ThiS is a small bacterial sulfur carrier protein involved in making thiamine. The site considered here spans a helix, the glycine-containing loop that follows it and nearby strands, mixing hydrophobic side chains with charged ones.

Target sequence: MQIVLNEEPRTFAAGATVADLVGTLGLGPRRIAVEVNRAVVPRAEYGSTVLHDGDTVEVIHFVGGG

The starting binder is an antibody Fv: VH: QVQLVQSGAEVKKPGSSVKVSCKASGGTVFAGLISWVRQAPGQGLEWMGWINPILRTANYAQKFQGRVIITADESSNTAYMELNSLKSEDTAVYYCAKEEYPGYTGNPPYPGKLKVIWGQGTMVTVSS VL: DIVLTQTPLSLPVSLGDQASISCRSSQSLLDDDDDTLFHWYLQKPGQSPKLLIYKVSNRASGVPDRFSGSGSGTDFTLKISRVEAEDLGVYFCSQLDDSDGTTFGAGTKLELK

Computed backbone of the complex, before any changes:
Amino acid sequence: MQIVLNEEPRTFAAGATVADLVGTLGLGPRRIAVEVNRAVVPRAEYGSTVLHDGDTVEVIHFVGGG
Amino acid sequence: QVQLVQSGAEVKKPGSSVKVSCKASGGTVFAGLISWVRQAPGQGLEWMGWINPILRTANYAQKFQGRVIITADESSNTAYMELNSLKSEDTAVYYCAKEEYPGYTGNPPYPGKLKVIWGQGTMVTVSS
Amino acid sequence: DIVLTQTPLSLPVSLGDQASISCRSSQSLLDDDDDTLFHWYLQKPGQSPKLLIYKVSNRASGVPDRFSGSGSGTDFTLKISRVEAEDLGVYFCSQLDDSDGTTFGAGTKLELK
């Protein structure tokens, strides 16, 4: 299946979750926010939120500076 | 196993720029963060910035803001650090480092063990 | 900006000694998610640094159990229960903050007496 991650197409296996997507980022405990189709996905729900073909995902890595 | 191989040593004049490359082999540069850290002769480690290549998010140390540009190129599997307006105090070994928590594991899922891989370093000498 | 102060800067030892290295942060390193991104690196002579301990107390892959990390808030410690020749080099503590970036301590040189 194909999703749009921060405006770029990315391919994931069918049935992939937000946890799988976040896992590919490799950021671990670093602070991020995730939205799927403009709805916030809390960290506790990453493993239970299934992605579907055509989903729009926004990930914000909170990075420094004033 | 991922390895990071950096470009060779450079000798530069004050006021010029240097661009150091960091090529990944045995894996992708596009997972985790790529940090650039330098070490002046006989000194400690100084963080310059990082990039998240997938998210296109970069963060630069305040000291280097405006002088450093960190980029990544997926087709060549290579990250770059460019430092402009070089001064003699920029003489150092420049390292790239890849910091990655591979995937989520367990039930419920949680981050894997941290892996940090360093390049071999690139000596940049700035002299008149 | 967060400052990490390592003590001692030089630690002469005999092989088999117990060693302890301290790192103090100018600000508390606790965050909202209870994850403390505080790491220890070892740089052996002529080599790049290598990760030793991550998130305060977790040993990196391949790191012997004679290494242990502890601490919280502002005070962190690395201990080596029995120093071996391969442990000699410079130890750096680091903290990572998504807003302030990364800071390293000045290093502690573990060397033979």
């Amino acid at each position: 299946m194909q999703i749009v991650l921060n405006e770029e197409p990315r391919t994931f296996a069918a049935g992939a979750t937000v946890a799988d997507l976040v896992g590919t980022l490799g950021l671990g405990p670093r602070r991020i926010a995730v939205e799927v189709n403009r709805a916030v996905v809390p960290r506790a729900e990453y493993g239970s939120t299934v992605l579907h073909d055509g989903d729009t995902v926004e990930v914000i890595h909170f990075v420094g500076g004033g | 196993q991922v390895q990071l191989v950096q470009s060779g040593a450079e000798v530069k004049k004050p006021g010029s720029s240097v661009k150091v490359s960091c090529k990944a082999s045995g894996g992708t540069v596009f997972a985790g963060l790529i940090s650039w850290v330098r070490q002046a002769p006989g000194q400690g480690l100084e963080w310059m910035g990082w990039i998240n290549p997938i998210l296109r998010t970069a963060n630069y140390a305040q000291k280097f803001q405006g002088r450093v540009i960190i980029t990544a190129d997926e087709s060549s599997n290579t990250a770059y650090m460019e430092l402009n307006s070089l001064k003699s105090e920029d003489t150092a070994v420049y390292y790239c480092a890849k910091e990655e928590y591979p995937g989520y594991t367990g039930n419920p899922p949680y981050p894997g063990k941290l892996k940090v891989i360093w390049g071999q370093g690139t000596m940049v000498t700035v002299s008149s | 900006d967060i400052v990490l102060t390592q003590t001692p800067l030089s630690l002469p030892v005999s092989l088999g000694d117990q060693a302890s290295i301290s790192c103090r942060s100018s600000q508390s390193l606790l965050d909202d998610d209870d994850d403390t991104l505080f790491h220890w690196y070892l740089q052996k002579p002529g080599q790049s640094p290598k990760l030793l301990i991550y998130k305060v107390s977790n040993r990196a892959s391949g790191v012997p159990d004679r290494f242990s990390g502890s601490g919280s808030g502002t005070d962190f410690t690395l201990k080596i229960s029995r120093v071996e020749a391969e442990d000699l080099g410079v130890y750096f503590c680091s903290q990572l903050d998504d807003s302030d970036g990364t800071t390293f301590g000045a290093g502690t040189k573990l060397e033979l007496k």

Binder residues are marked HC (heavy chain) or LC (light chain), unmarked residues belong to ThiS, and numbering is sequential along each chain. All structures and effects on binding are computer predictions, not measurements. Each variant builds on the best design so far and is compared with it.

## Variant 1

HC p.Leu55Tyr + LC p.Leu96Tyr replaces two leucines, the first resting on the target's Leu25 and Val59, the second on its Arg30. The predicted effect is strongly negative. No reliable binding pose emerges, perhaps because tyrosine is too bulky for one or both spots.

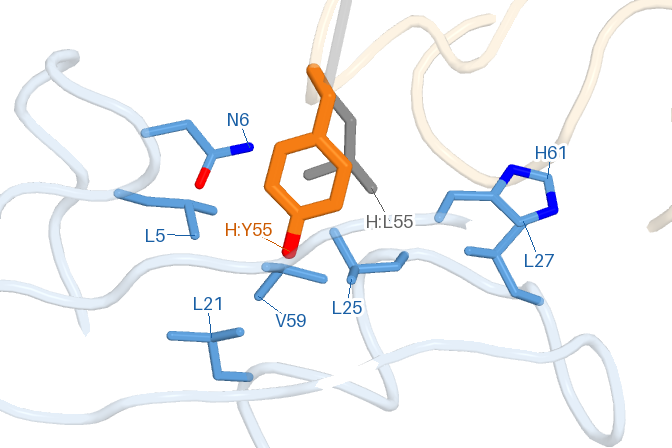
HC p.Leu55Tyr is overlaid on the earlier pose, with the old side chain gray, the new one orange and target residues, including Leu25 and Val59, blue. Throughout, dashed lines are the polar contacts of just the one model drawn; only those that persist from model to model count as bonds in the text.

## Variant 2

In HC p.Asn52Gln + LC p.Ser99Asn, the original asparagine only grazes Leu27 and His61, and the serine brushes Val63 through Gly65. The predicted effect is positive, and both mutations carry forward.

HC Gln52 hydrogen-bonds to the Leu25 backbone and lies against Leu27, while LC Asn99 meets Gly64. Slightly longer reach may explain the gain, despite some lost contacts with His61 and Arg30.

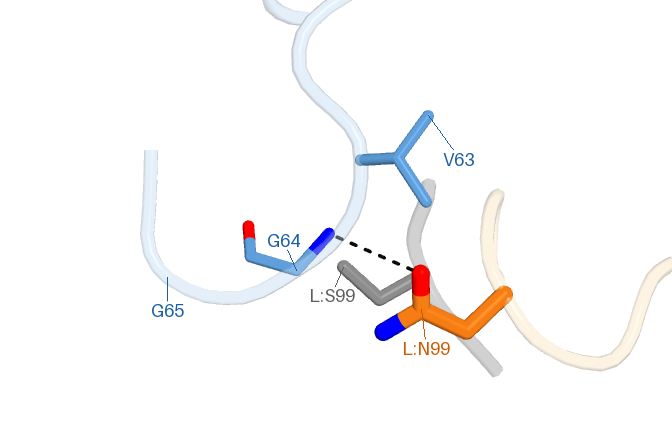
LC p.Ser99Asn appears beside target Val63, Gly64 and Gly65.

## Variant 3

Next comes HC p.Trp50Glu + p.Leu55Arg + p.Tyr101Gln + p.Pro111Val. The tryptophan touches His61, the leucine Leu25 and Val59, the tyrosine Gly26 through Pro29, and the proline Gly28. Here the prediction is sharply negative, with no dependable pose. Trading hydrophobic surface for charged and polar groups probably removes too much packing.

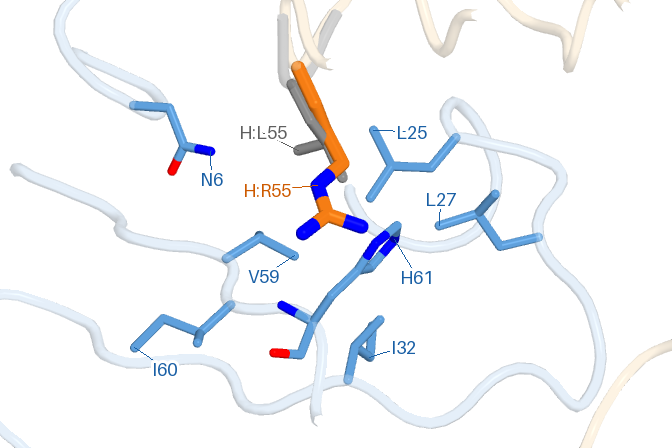
HC p.Leu55Arg is overlaid on the earlier pose near target Leu25, Leu27 and Val59.

## Variant 4

HC p.Gln52Lys + LC p.Asp98Asn changes the glutamine bonded to the Leu25 backbone and an aspartate that forms a salt bridge with Arg30. A large negative effect is predicted, and the antibody cannot be placed with confidence. Both mutations add net positive charge, which may sit poorly near Arg30.

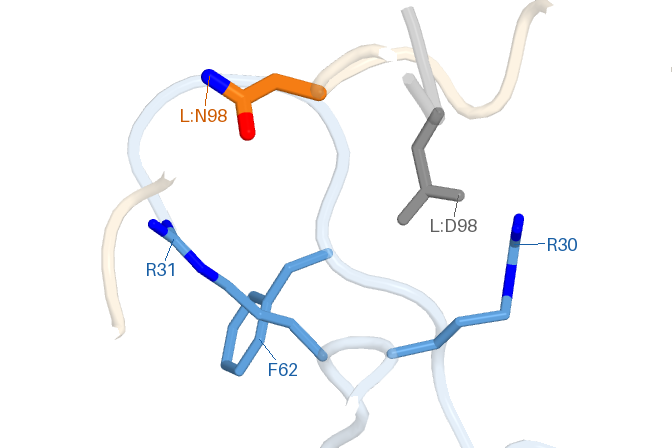
LC p.Asp98Asn is overlaid on the earlier pose by target Arg30, Arg31 and Phe62.

## Variant 5

HC p.Gly32Val + p.Trp50Tyr alters a CDR-H1 glycine, whose backbone hydrogen-bonds to that of Leu25, and the tryptophan against His61. The predicted effect is heavily negative.

Both new residues merely skim those partners. Valine may hinder a close backbone approach that glycine permits, and tyrosine offers a smaller ring.

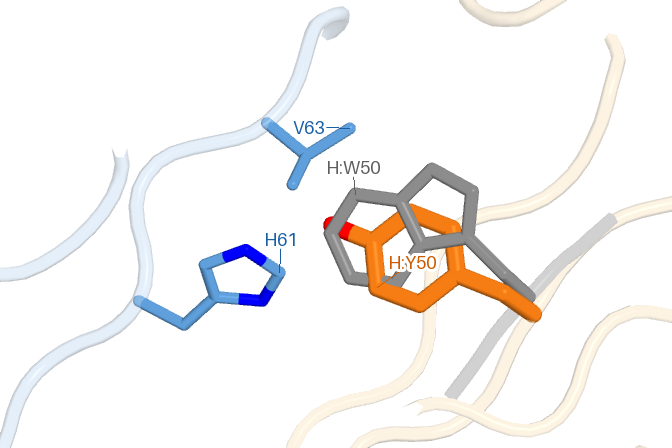
HC p.Trp50Tyr is shown in the new pose with target His61 and Val63.

## Variant 6

HC p.Leu55Phe + p.Gly103Thr swaps the leucine on Leu25 and Val59 and a CDR-H3 glycine at the edge of Gly23. The pair has a strongly negative predicted effect and yields no trustworthy pose. Phenylalanine is still hydrophobic, so the trouble could be its shape, or reduced loop flexibility from threonine.

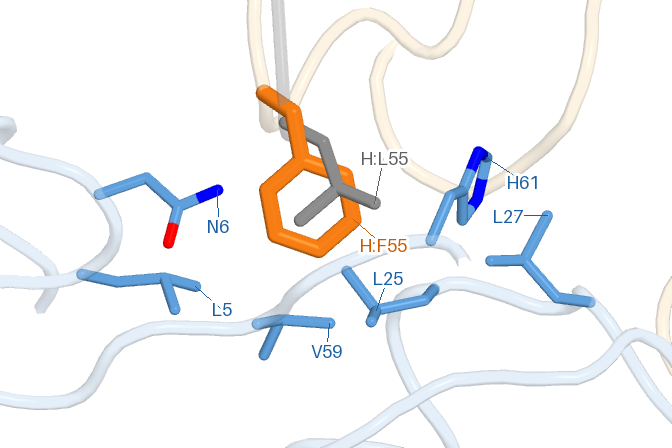
HC p.Leu55Phe is overlaid on the earlier pose among target Leu5, Leu25 and Val59.

## Variant 7

HC p.Thr57Ile + p.Pro109Gly replaces a CDR-H2 threonine that scarcely reaches His61 and a CDR-H3 proline resting on Ala19 and Tyr46. The prediction is positive, making this the best design so far.

HC Ile57 settles against His61, while HC Gly109 has no lasting contact. The pose shifts: HC Leu55 gains Leu5, and the backbone bond from HC Gly32 moves from Leu25 to Thr24. Added hydrophobic contact, a looser loop or both could be responsible.

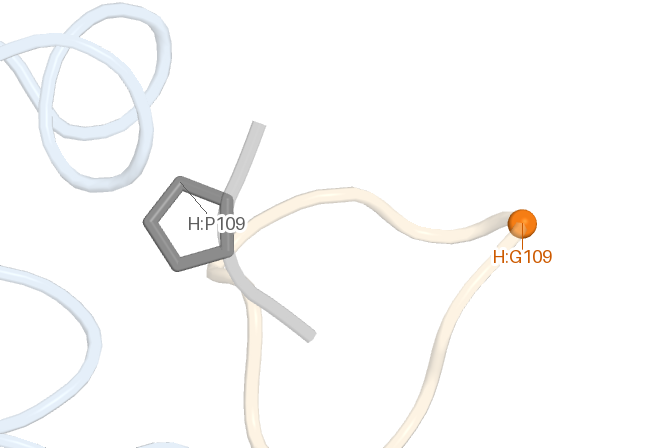
HC p.Pro109Gly is shown in the new pose, with no target residue close enough to draw.

## Variant 8

This variant combines HC p.Gln52Leu + p.Leu55Phe + p.Thr105Gly + LC p.Asn99Leu. The glutamine bonds to Leu25, and HC Leu55 nestles among Leu5, Asn6, Leu25 and Val59. The threonine grazes Ala19 and Gly47, the asparagine Val63 and Gly64. Together, their predicted effect is steeply negative.

In a shifted pose, HC Leu52 meets Arg30, HC Phe55 moves toward Ile60 and His61, and LC Leu99 touches Val63. These contacts apparently cannot replace the original CDR-H2 hold on Leu25.

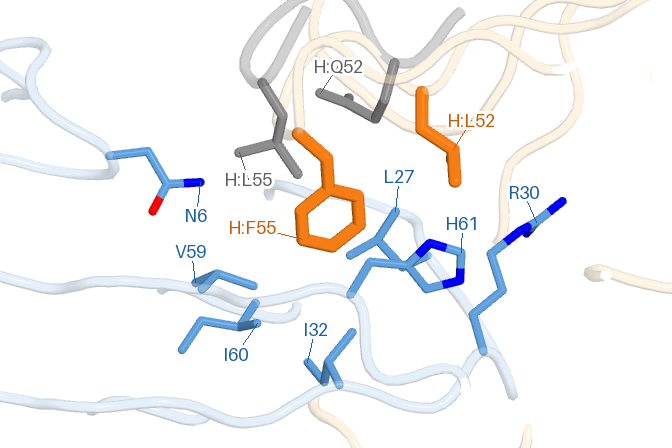
HC p.Gln52Leu + p.Leu55Phe appears in the new pose with target Leu27, Arg30, Val59 and His61.

## Variant 9

HC p.Leu55Tyr + LC p.Asp97Pro changes that same nestled leucine and a CDR-L3 aspartate with no stable target contact. The predicted effect is very negative, leaving no credible pose. An aromatic ring may again fit badly, although proline could also distort CDR-L3.

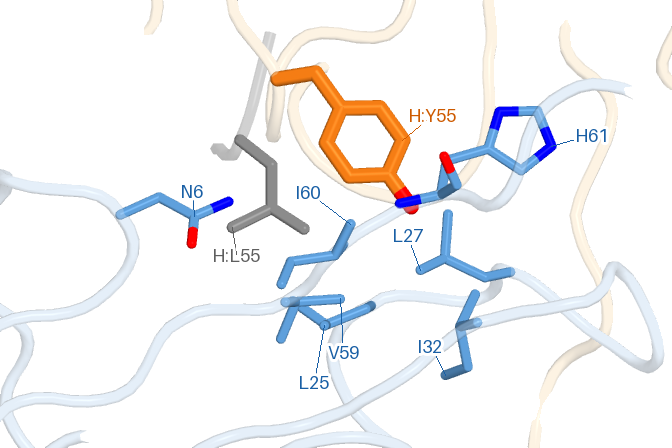
HC p.Leu55Tyr is drawn with target Asn6, Leu25, Val59 and His61.

## Variant 10

HC p.Phe30Met + p.Gly32Pro + p.Tyr104His + LC p.Asp33Ser reaches across the site. The phenylalanine brushes Arg10, the glycine bonds to Thr24, the tyrosine covers Ala19, Val22, Gly23 and Gly28, and the aspartate pairs with Arg43. Binding takes a large negative turn in the prediction.

The pose moves, HC His104 keeps only Gly28, and the salt bridge disappears. HC Pro32, which lacks a backbone NH, no longer bonds to Thr24. Any of these losses could matter.

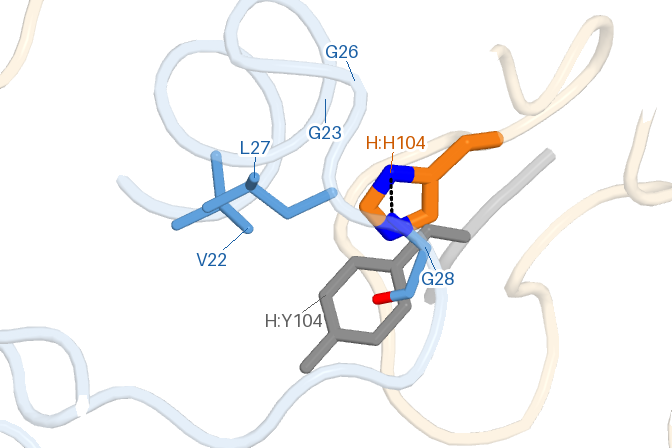
HC p.Tyr104His is shown in the new pose near target Val22, Gly23 and Gly28.

## Variant 11

In HC p.Ala31Ser + p.Ile54Leu + p.Pro111Phe + LC p.Asp98Glu, the outgoing isoleucine lies against Arg10 and Leu25. The alanine skims Thr24, the aspartate skims Arg31 and Gly64, and the proline has no steady partner. The predicted effect is positive, so all four are kept.

HC Phe111 now covers Gly28 and Pro29, while the other three make much the same contacts as before. Elsewhere, HC Phe30 gains Arg10 and the HC Leu55 backbone bonds to Asn6. A flat ring suits an exposed glycine-proline surface, a plausible contribution that this variant does not isolate.

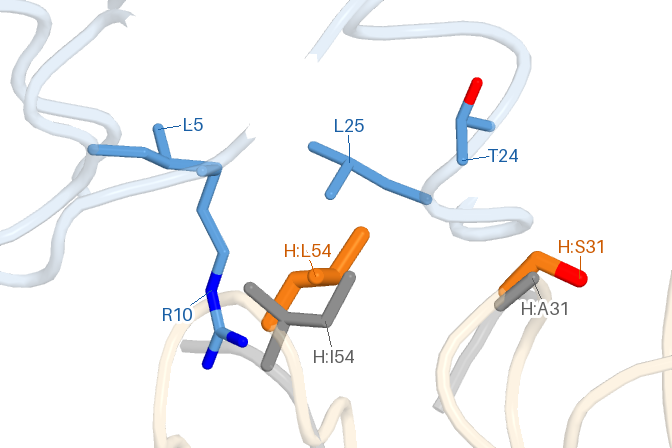
HC p.Ala31Ser + p.Ile54Leu appears with target Leu5, Arg10, Thr24 and Leu25.

## Variant 12

HC p.Leu33Phe + p.Leu55Ala + p.Tyr104Lys + p.Thr105Ser replaces the leucine on Leu27 and Arg30, the leucine on Leu5, Leu25 and Val59, the tyrosine on the helix, and a threonine grazing Ala19. A strongly negative effect is predicted, without a reliable pose. Alanine may underfill a patch where larger residues also seem to fit poorly, but the other mutations cloud the picture.

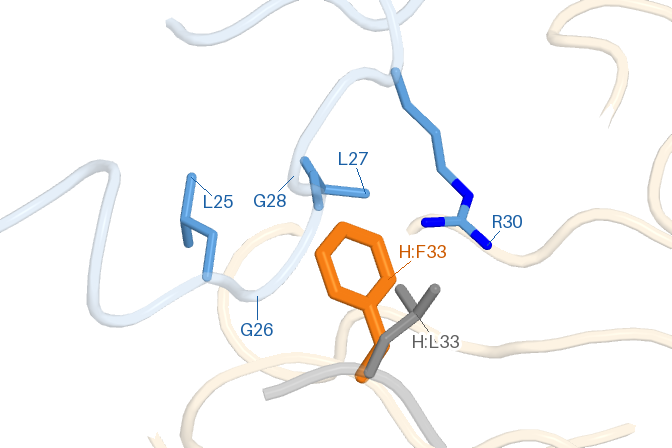
HC p.Leu33Phe is overlaid on the earlier pose beside target Gly26, Leu27 and Arg30.

## Variant 13

HC p.Ala58Thr + LC p.Leu96Phe changes an alanine with no regular target contact and the leucine against Arg30. The prediction comes out sharply negative.

The pose shifts, LC Phe96 only brushes Gly26, and HC Leu33 and HC Trp50 also lose Arg30. The ring may disrupt the packing around this arginine.

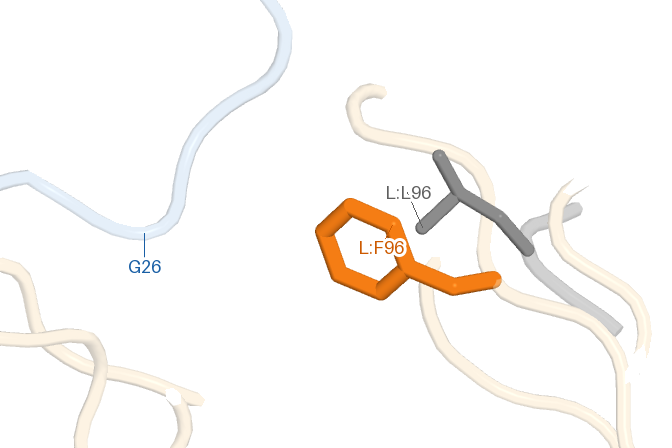
LC p.Leu96Phe is shown in the new pose with target Gly26.

## Variant 14

HC p.Gly32Thr + p.Leu54Pro + p.Leu55Phe + p.Tyr101Asn alters the glycine bonded to Thr24, both leucines on Leu25, and the tyrosine over Gly26, Gly28 and Pro29. The predicted effect is large and negative. No convincing pose remains, probably because all three heavy-chain loops are disturbed at once.

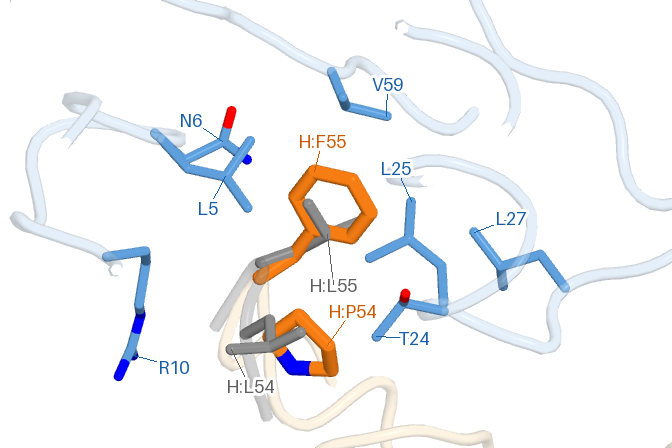
HC p.Leu54Pro + p.Leu55Phe is overlaid on the earlier pose near target Arg10, Leu25 and Val59.

## Variant 15

In HC p.Gly32Tyr + p.Gly106Leu + LC p.Leu96Ile + p.Asp100Asn, the first glycine bonds to Thr24 and the second grazes Ala19, Arg43 and Gly47. The leucine touches Arg30, and the aspartate hydrogen-bonds to Arg30 and His61. The combination is predicted to be strongly negative.

HC Tyr32 finds Gly26, HC Leu106 finds Gly47 and LC Ile96 retains Arg30, but LC Asn100 loses steady contact. The missing hydrogen bonds, along with reduced helix coverage by HC Tyr104, likely outweigh the new packing.

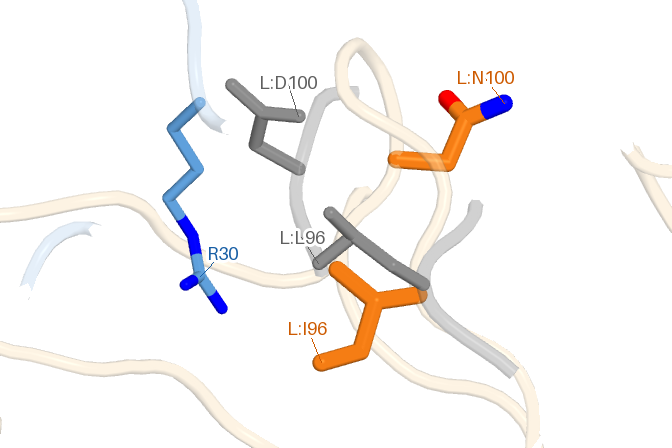
LC p.Leu96Ile + p.Asp100Asn appears in the new pose with target Arg30.

## Variant 16

HC p.Ser31Asn + p.Leu33Met + p.Gly106Lys + LC p.Leu37Tyr enlarges a serine skimming Thr24 and a glycine skimming Arg43. It also replaces the HC leucine on Leu27 and Arg30 and the LC leucine on Pro29. The predicted effect is heavily negative.

HC Met33 adds Gly26, HC Lys106 meets Arg43 and LC Tyr37 adds Gly28. However, the pose shifts, with HC Tyr101 losing Pro29 and HC Tyr104 losing Gly23, so the longer side chains may displace better contacts.

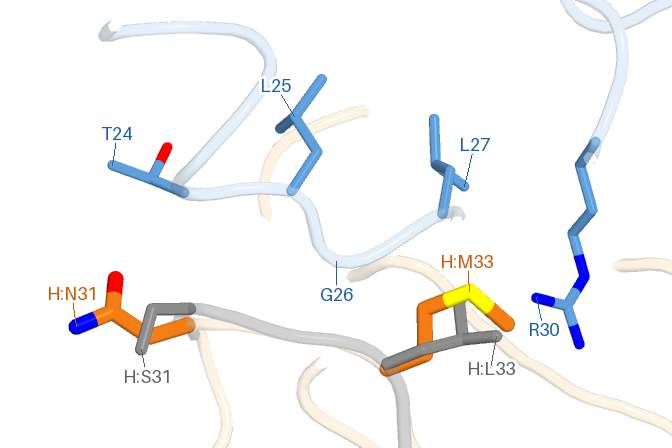
HC p.Ser31Asn + p.Leu33Met is shown in the new pose with target Thr24, Gly26, Leu27 and Arg30.

## What the predictions favor

Variant 11 is the overall best, with far better predicted binding than the start. It carries HC p.Ala31Ser + p.Asn52Gln + p.Ile54Leu + p.Thr57Ile + p.Pro109Gly + p.Pro111Phe + LC p.Asp98Glu + p.Ser99Asn, and its interface is modelled with confidence.

Final sequence: VH: QVQLVQSGAEVKKPGSSVKVSCKASGGTVFSGLISWVRQAPGQGLEWMGWIQPLLRIANYAQKFQGRVIITADESSNTAYMELNSLKSEDTAVYYCAKEEYPGYTGNPGYFGKLKVIWGQGTMVTVSS VL: DIVLTQTPLSLPVSLGDQASISCRSSQSLLDDDDDTLFHWYLQKPGQSPKLLIYKVSNRASGVPDRFSGSGSGTDFTLKISRVEAEDLGVYFCSQLDENDGTTFGAGTKLELK

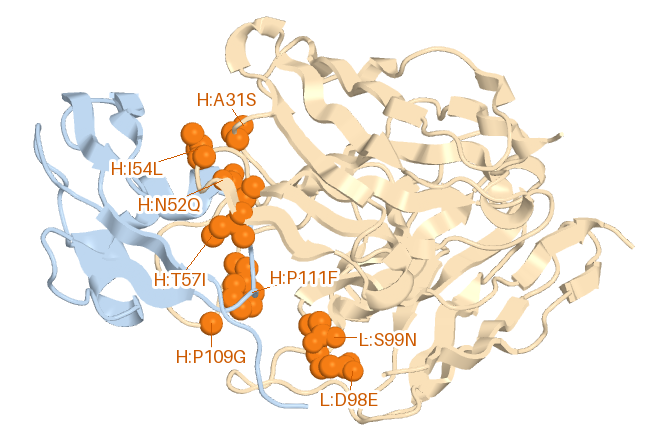
The final complex shows ThiS in pale blue and the binder in pale orange, with side chains that differ from the start as orange spheres.

The predictions favor medium-sized aliphatic residues in CDR-H2: HC Leu54 and HC Leu55 around Leu25, and HC Ile57 on His61, with neutral HC Gln52 bonding to the target backbone. They favor aromatics in CDR-H3, with HC Tyr104 on the helix and HC Tyr101 and HC Phe111 over Gly28 and Pro29.

Arg30 gets both packing and charge pairing, from HC Leu33, HC Trp50 and LC Leu96 and a salt bridge to HC Glu99, while LC Asp100 hydrogen-bonds to it and to His61. On the strands, HC Arg56 pairs with Glu8 and HC Glu74 with Arg10.

No mutation is tested alone, so the cautions are inferences from patterns. The predictions argue against giving HC Gly32 a side chain, replacing HC Leu55 with something aromatic, charged or tiny, crowding Arg30 with new rings, and giving up the CDR-H3 tyrosines that cover the helix and loop.